# Mutating a minibinder against a putative aldolase from Gaiella occulta

The target is a putative 4-hydroxy-4-methyl-2-oxoglutarate aldolase, possibly just one domain of it: MDARIRPMWPGARVSGRAFTVRTPPGQHPSVKEALEIAGPGDVIVIDGAGFLERALWGDRLSLRAQERGIVGIVVDGAVRDVALIEELGFPVFAVASIPTAPQTDLAGEVGTVIECGGRRVEPGDLVVGDADGVVVVPAAAVDDVLGRLPRVAPPAGG

The starting design is a 64-residue minibinder: MTFPEALEAELDKMFDEMMSGELTDKEFYLVSPDPSKSKEENARAALSVIRFLLTLEYKKRNGQ

Modelled complex:
Amino acid sequence: MDARIRPMWPGARVSGRAFTVRTPPGQHPSVKEALEIAGPGDVIVIDGAGFLERALWGDRLSLRAQERGIVGIVVDGAVRDVALIEELGFPVFAVASIPTAPQTDLAGEVGTVIECGGRRVEPGDLVVGDADGVVVVPAAAVDDVLGRLPRVAPPAGG
Amino acid sequence: MTFPEALEAELDKMFDEMMSGELTDKEFYLVSPDPSKSKEENARAALSVIRFLLTLEYKKRNGQ
């Protein structure tokens, strides 16, 4: 993903399968819908259209996501409550932080093909993020990439 | 052979496949090529991501 997608706190790391969201600028309803559908091992990936004037995510949603086994989020947009999110240890990658609340007037879509951080993201794509940024592995390629894993004997215990 | 040694041998094989054109599917390039960089530099960037992913999968399979 584009370099502007950054971890929102030091040491944030994520690895999981994409659950995708497209939302109108600054709109919250489909973000909340995704939170009700996504499950254990998922990374919520939000195409917020790069709109930075309202937060799409915060500490309350982070706590709810943790309870559901969601392993992190990636937002092409803004978030809030970064210090509280760090205290939760919930991985958040975004463009910026802003204190302004989202609007609730317009729904987007969940579970569709999106663009996030200049990358095509499909439902089920492997999403990996650390201090250097976010990488997306197409779902169809995950097995082929992982099939390159060398077969080695387990460590001899030394 | 240790896992790091076996991994680097596989990455070297993949590099040769990328440079020969045998491995040209975008599935193995995992990052957008930088048009300001050489084919070799872009292949090395993609392999750094593959190293990370395969190291993570190895740890997962060995109980980490």

The site combines a hydrophobic strand surface, including target V128, V135 and V137, with a helix carrying V145, L146 and R148 and the loop after it, L149 to V152. The binder's first helix lies against target R148 and P150, its second spans the strands and the target helix, and the long loop between them reaches target R119. All structures and binding changes here are predictions, with nothing measured at the bench. Each mutant is built on the running best and compared with it.

## 1. M14A

Computed binding goes down sharply. M14, in the binder's first helix, rests against target R148, and with alanine there the binder has no reliable placement. An arginine has a long aliphatic stem that methionine can cover, and a methyl group is probably too short to do so.

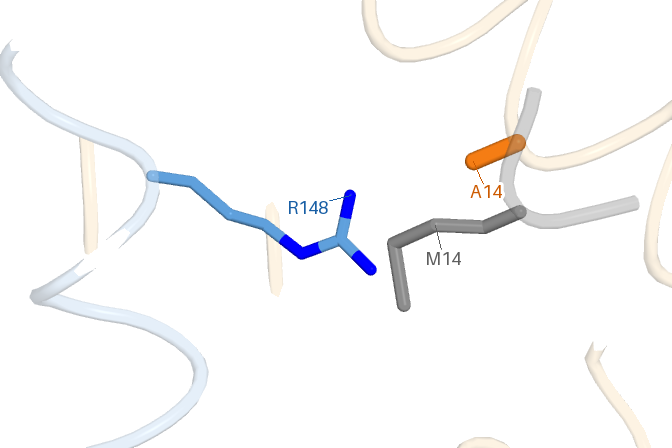
M14A beside target R148, with the old side chain gray, the new one orange and target residues blue. Throughout, dashed lines are the polar contacts of just the one model drawn; the text counts only contacts that most of the models share.

## 2. E10M

This mutant scores far below the starting design. Binder E10, a turn earlier in the same helix, both lies against target R148 and forms a salt bridge with it. Methionine offers length but no charge, and the predicted complex becomes uncertain, which suggests that the ion pair helps locate the helix.

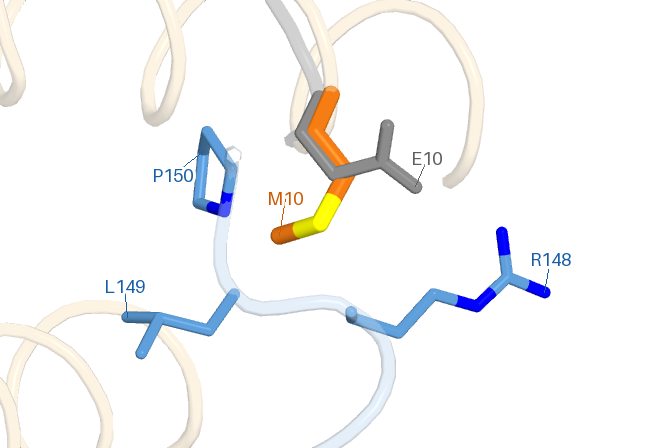
E10M laid onto the earlier pose, with target R148, L149 and P150.

## 3. E17Y

Predicted affinity falls steeply. E17 is the first helix's other salt-bridge partner for target R148. A tyrosine ring can in principle stack on a guanidinium group, but no convincing binding mode emerges here. The lost negative charge is a likely cause, though the ring's bulk could contribute.

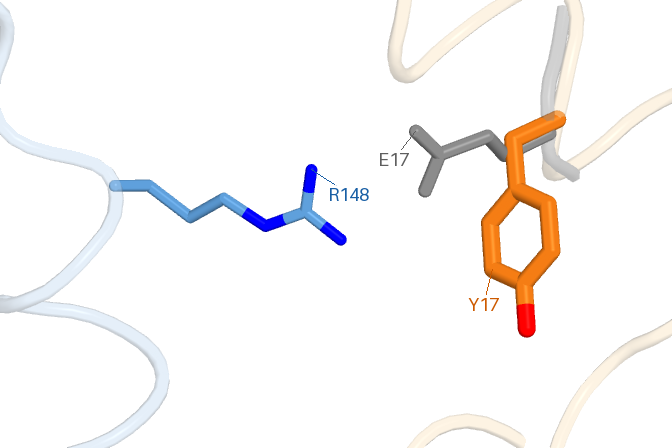
E17Y laid onto the earlier pose, with target R148.

## 4. L30E

The mutant is predicted to bind more weakly. L30, in the binder's loop, sits on target V137 and V145, whereas glutamate only grazes target R119, V136 and P138. Binder E27 also moves away from the like-charged target D144, but any relief is insufficient. A carboxylate is presumably a poor substitute for leucine against valines.

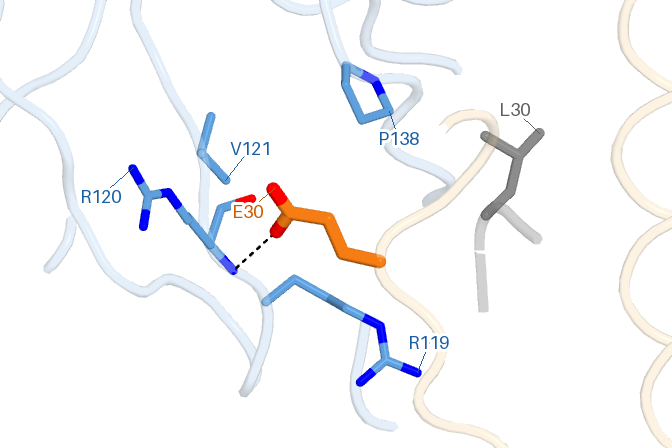
L30E with the old binder laid onto the new pose, showing target R119, R120, V121 and P138.

## 5. E17I

Computed binding again drops a long way. Isoleucine cannot replace the binder's salt bridge to target R148, and the pose is left in doubt. An aromatic and an aliphatic replacement have now fared alike, pointing to the missing carboxylate as the common cause.

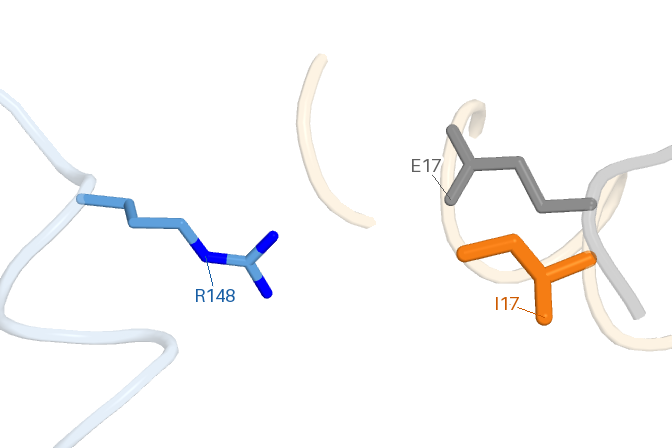
E17I near target R148.

## 6. L54F

Predicted affinity rises, and this mutant becomes the running best. L54, in the binder's second helix, contacts target L146, R148 and L149. Phenylalanine keeps these and extends to V145 and P150, apparently filling the space at the end of the target helix more completely.

The neighbours adjust too. Binder E10 picks up target P150 as binder L7 loses it, and binder F28 settles against target V145 and R148.

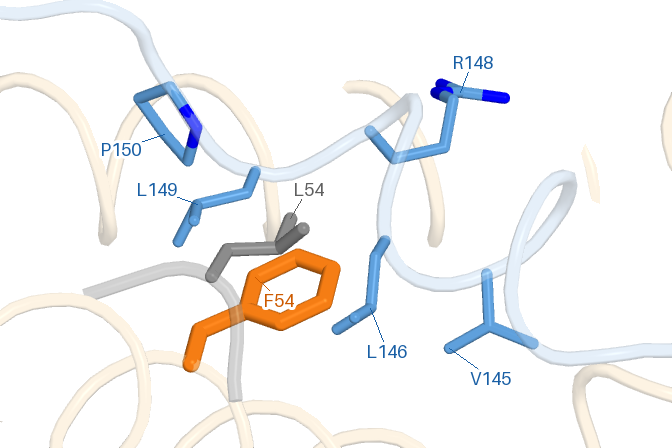
L54F among target V145, L146, R148, L149 and P150.

## 7. E10M

With F54 in place, this mutation is still predicted to impair binding. The binder keeps a pose this time, so the loss is visible: glutamate lies against target R148 and P150 and pairs with the arginine, while methionine merely brushes both. A new contact between binder E27 and target D144 does not compensate. Both tests suggest that position 10 needs its charge.

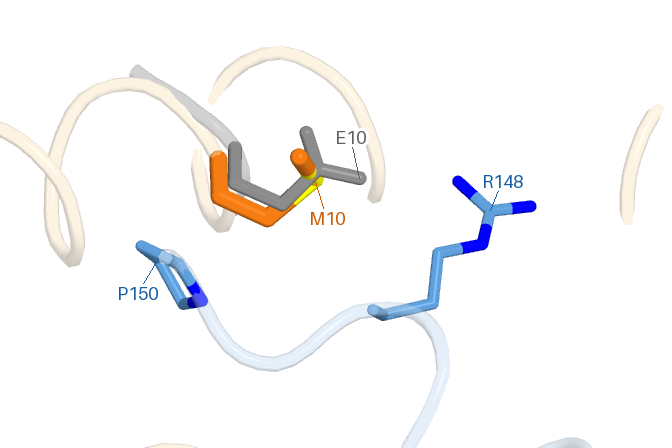
E10M beside target R148 and P150.

## 8. F52D

The mutant scores far below the running best. F52, in the binder's second helix, covers target V128, G129, D130 and V135, but aspartate makes only glancing contact with target S15. The whole binder shifts: its V49 leaves target V135, and its L53 trades target V128 and V137 for V142, while its L30 and I50 meet target V145.

A small acid probably suits this patch badly on two counts, leaving the valines uncovered and bringing negative charge toward target D130.

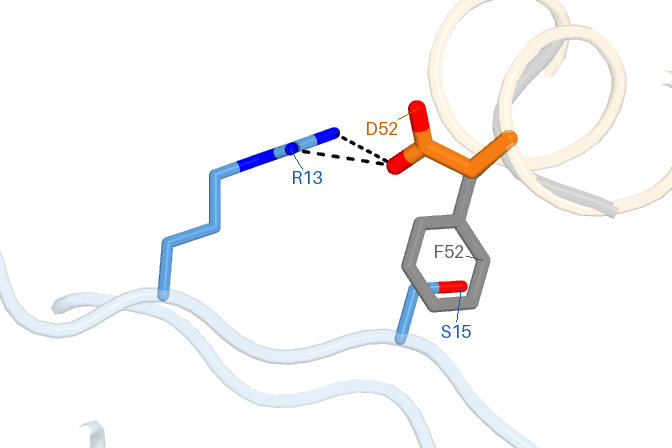
F52D with the old binder laid onto the new pose, showing target R13 and S15.

## 9. L56Y

Computed binding goes down. Binder L56, a turn beyond F52, lies across target R13, V128, G129 and D130. Tyrosine retains only V128 of these and adds S15. The hydrogen bonds from binder K60 to target S15 and from the binder's Q64 backbone to target R13 also disappear. The ring may be too large to sit where leucine does.

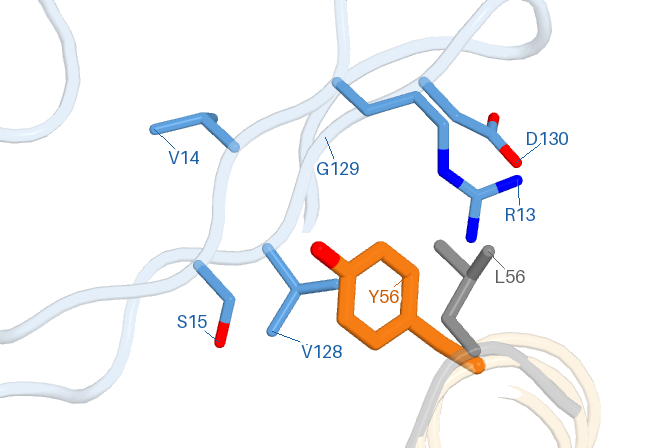
L56Y with target R13, V14, S15, V128, G129 and D130.

## 10. F54V

This mutation is predicted to impair binding severely. Binder F54 spans the target from V145 to P150, and with valine the binder no longer docks in a trustworthy way. The order at this position is phenylalanine, then leucine, then valine, consistent with a space that needs a large hydrophobic group. Valine's modest helix propensity may add to the cost.

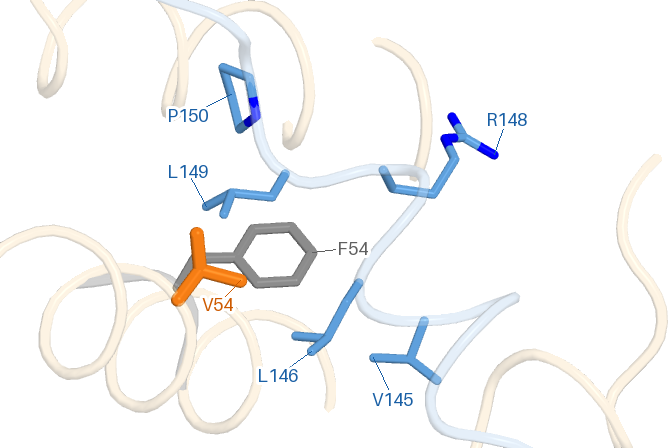
F54V laid onto the earlier pose, with target V145, L146, R148, L149 and P150.

## 11. L56E

Predicted affinity falls. Glutamate at binder position 56 still touches target V128 but gives up leucine's contacts with R13, G129 and D130. No salt bridge to target R13 appears. Instead the carboxylate ends up near that of target D130, so repulsion probably compounds the poorer packing.

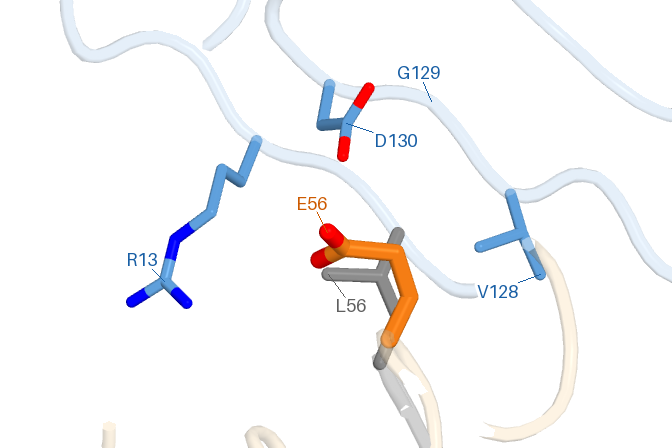
L56E beside target R13, V128, G129 and D130.

## 12. L53Y

The mutant is predicted to bind much more weakly. L53, in the binder's second helix, nestles among target V128, V137 and L146. Tyrosine exchanges V137 for L126, which looks minor, but binder F54 loses target L146 and binder E10 loses target P150. The larger, hydroxyl-bearing ring probably disturbs the seating of its neighbours.

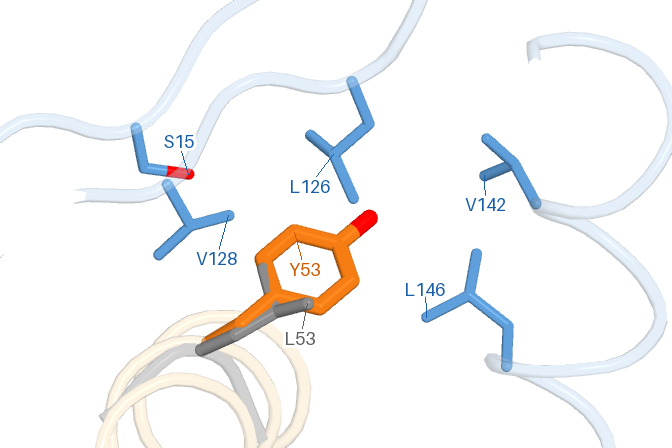
L53Y with the old binder laid onto the new pose, showing target S15, L126, V128, V142 and L146.

## 13. L23E

Computed binding goes down a great deal. L23, in the binder's loop, only skims target R148, and glutamate makes no consistent target contact, despite its complementary charge. The losses lie elsewhere: binder F28 comes off target V145, which binder L30 takes up, and binder F52 and L53 lose target V135 and V137 respectively.

The local contacts do not explain so large an effect. Leucine may help hold the binder's own loop in shape.

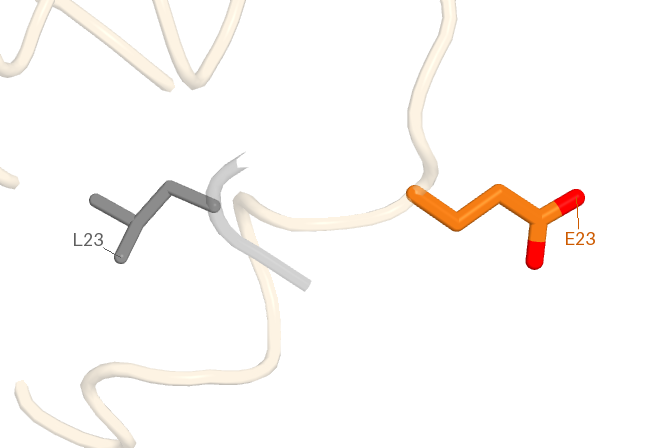
L23E with the old binder laid onto the new pose and no target residue close enough to draw.

## 14. M14Q

This mutant scores far below the running best. Glutamine is about as long as methionine, yet putting it in place of the binder's contact with target R148 leaves no dependable pose. Taken with the alanine result, this suggests that position 14 needs hydrophobic character as well as reach, whether for the arginine's stem or for the binder's own packing.

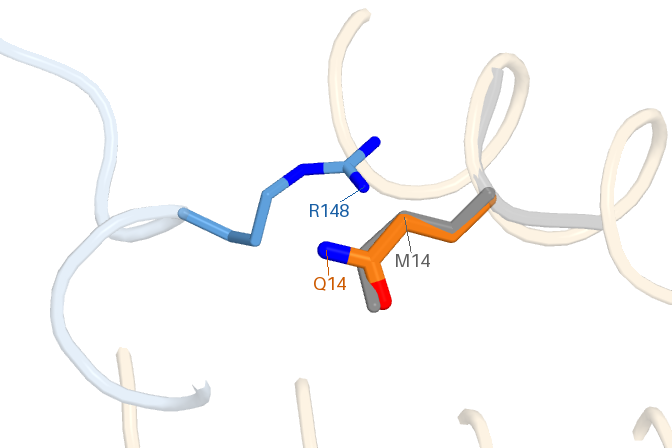
M14Q laid onto the earlier pose, with target R148.

## 15. Q64D

Predicted affinity falls. The binder's last residue hydrogen-bonds through its backbone to target R13, whereas aspartate finds no lasting partner. Binder K59 also moves away from the like-charged R13, without a net benefit. Because the lost bond involves the backbone, the side chain probably acts indirectly, by changing where the tail lies.

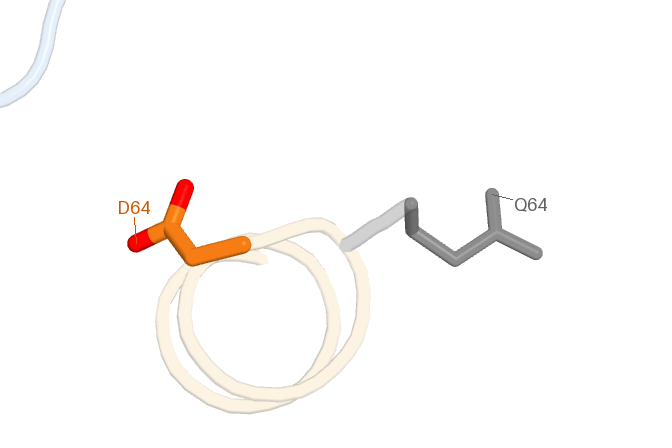
Q64D with the old binder laid onto the new pose and no target residue near enough to show.

## 16. L56I

The mutant is predicted to bind more tightly and takes over as the running best, carrying F54 with it. Isoleucine touches the same target residues as leucine: R13, V128, G129 and D130. Binder Y58 gains a hydrogen bond to the backbone of target V152, while binder F3 loses its contact with V152 and binder K60 its bond to target S15.

These exchanges do not clearly account for the gain. Still, both aliphatic side chains preserve a footprint that tyrosine and glutamate lose, and isoleucine's branching may seat the helix better.

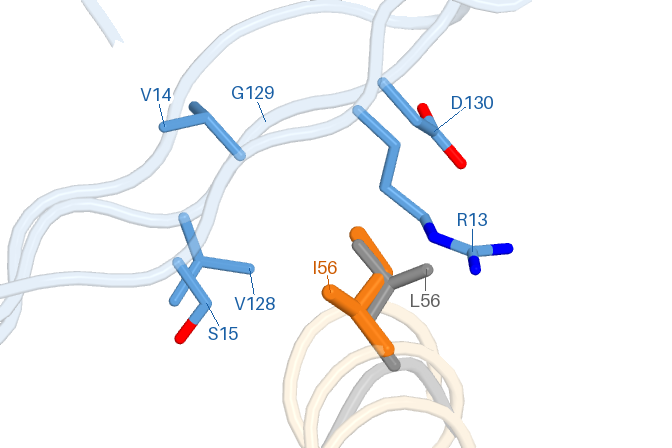
L56I with target R13, V14, S15, V128, G129 and D130.

## 17. E27H

Computed binding goes up substantially, and H27 joins F54 and I56 in the running best. E27, in the binder's loop, rests on target A141 with its charge close to target D144. Histidine removes that pairing of acids, while making only light contact with target V137, P138, A141 and V145.

The pose shifts as well. Binder D25 forms a salt bridge with target R119, binder F28 moves from target V145 and R148 onto V135 and V137, and binder E10 releases target P150. The gain likely comes from relieved repulsion and a reseated loop more than from anything histidine itself grips.

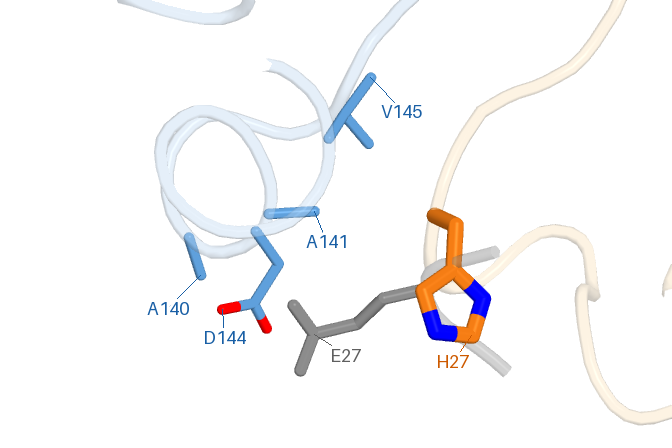
E27H near target A140, A141, D144 and V145.

## 18. Y29M

Predicted affinity is essentially unchanged, so tyrosine stays. Y29, in the binder's loop, lies against target R119, V136 and P138 and shares a main-chain hydrogen bond with V136. Methionine preserves all of that, losing only the hydrogen bond to the backbone of target R120, while binder V31 and P33 gain contacts with target I5 and R119 respectively. The hydroxyl seems dispensable, or the new contacts offset its loss.

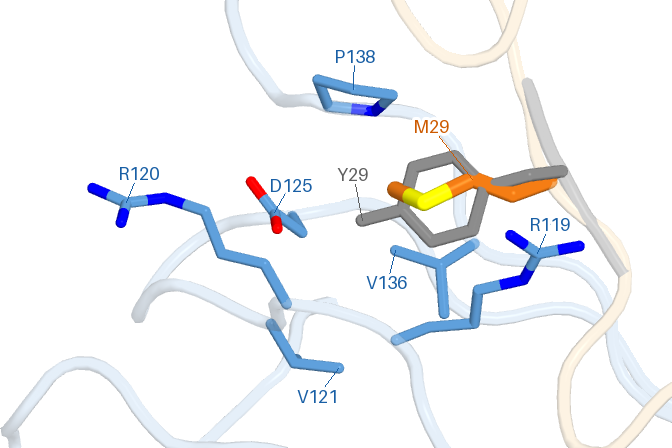
Y29M with target R119, R120, V121, D125, V136 and P138.

## 19. L23M

This mutant scores level with the running best and is not carried forward. Like leucine, methionine at binder position 23 hardly meets target R148, and binder F28 regains target V145. Tolerance of methionine, set against the large predicted cost of glutamate, fits a hydrophobic role in supporting the binder's loop.

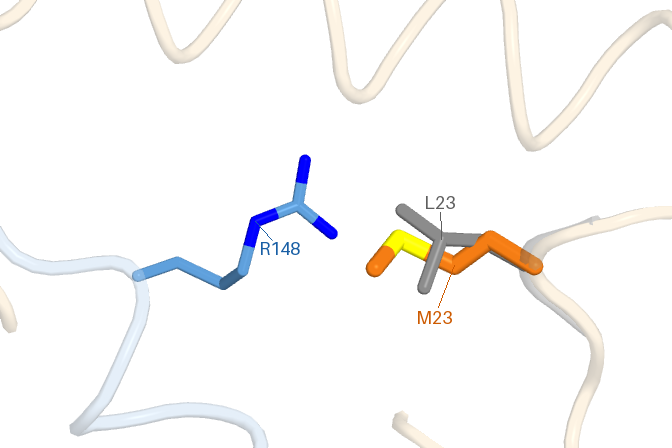
L23M near target R148.

## The final design and its interface

The best design is E27H+L54F+L56I, which scores far above the start and has a confidently predicted interface: MTFPEALEAELDKMFDEMMSGELTDKHFYLVSPDPSKSKEENARAALSVIRFLFTIEYKKRNGQ

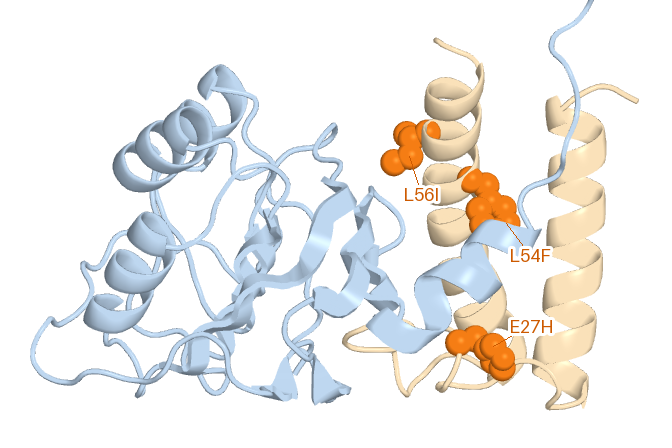
The final complex, with the target pale blue, the binder pale orange and the side chains that differ from the start as orange spheres.

Around target R148, the predictions favor acids at binder positions 10 and 17, with a long hydrophobic side chain such as M14 between them. Every replacement tried at these positions lowers computed binding, usually by a lot.

On the binder's second helix they favor hydrophobic groups of the right size: phenylalanine at 54 against target V145, L146, R148 and L149, phenylalanine at 52 over target V128, and leucine over tyrosine at 53. Isoleucine is preferred at 56, although it is not a main contact in the final pose.

In that pose the binder's loop runs along the target's strands. Binder Y29 and V31 pair by main chain with target V136 and V134, F28 covers target V135 and V137, and D25 and D34 form salt bridges with target R119 and R4. Of these binder positions only 29 is tested, and it accepts methionine. The predictions also favor a hydrophobic residue at binder position 23 and, in the earlier pose at least, at 30.

They argue against shrinking binder positions 14 or 54, crowding 53 or 56 with tyrosine, or putting aspartate at 64. They also disfavor acids on the hydrophobic surface or near the target's own acids, as with binder 52 and 56 beside target D130 and binder 27 beside target D144.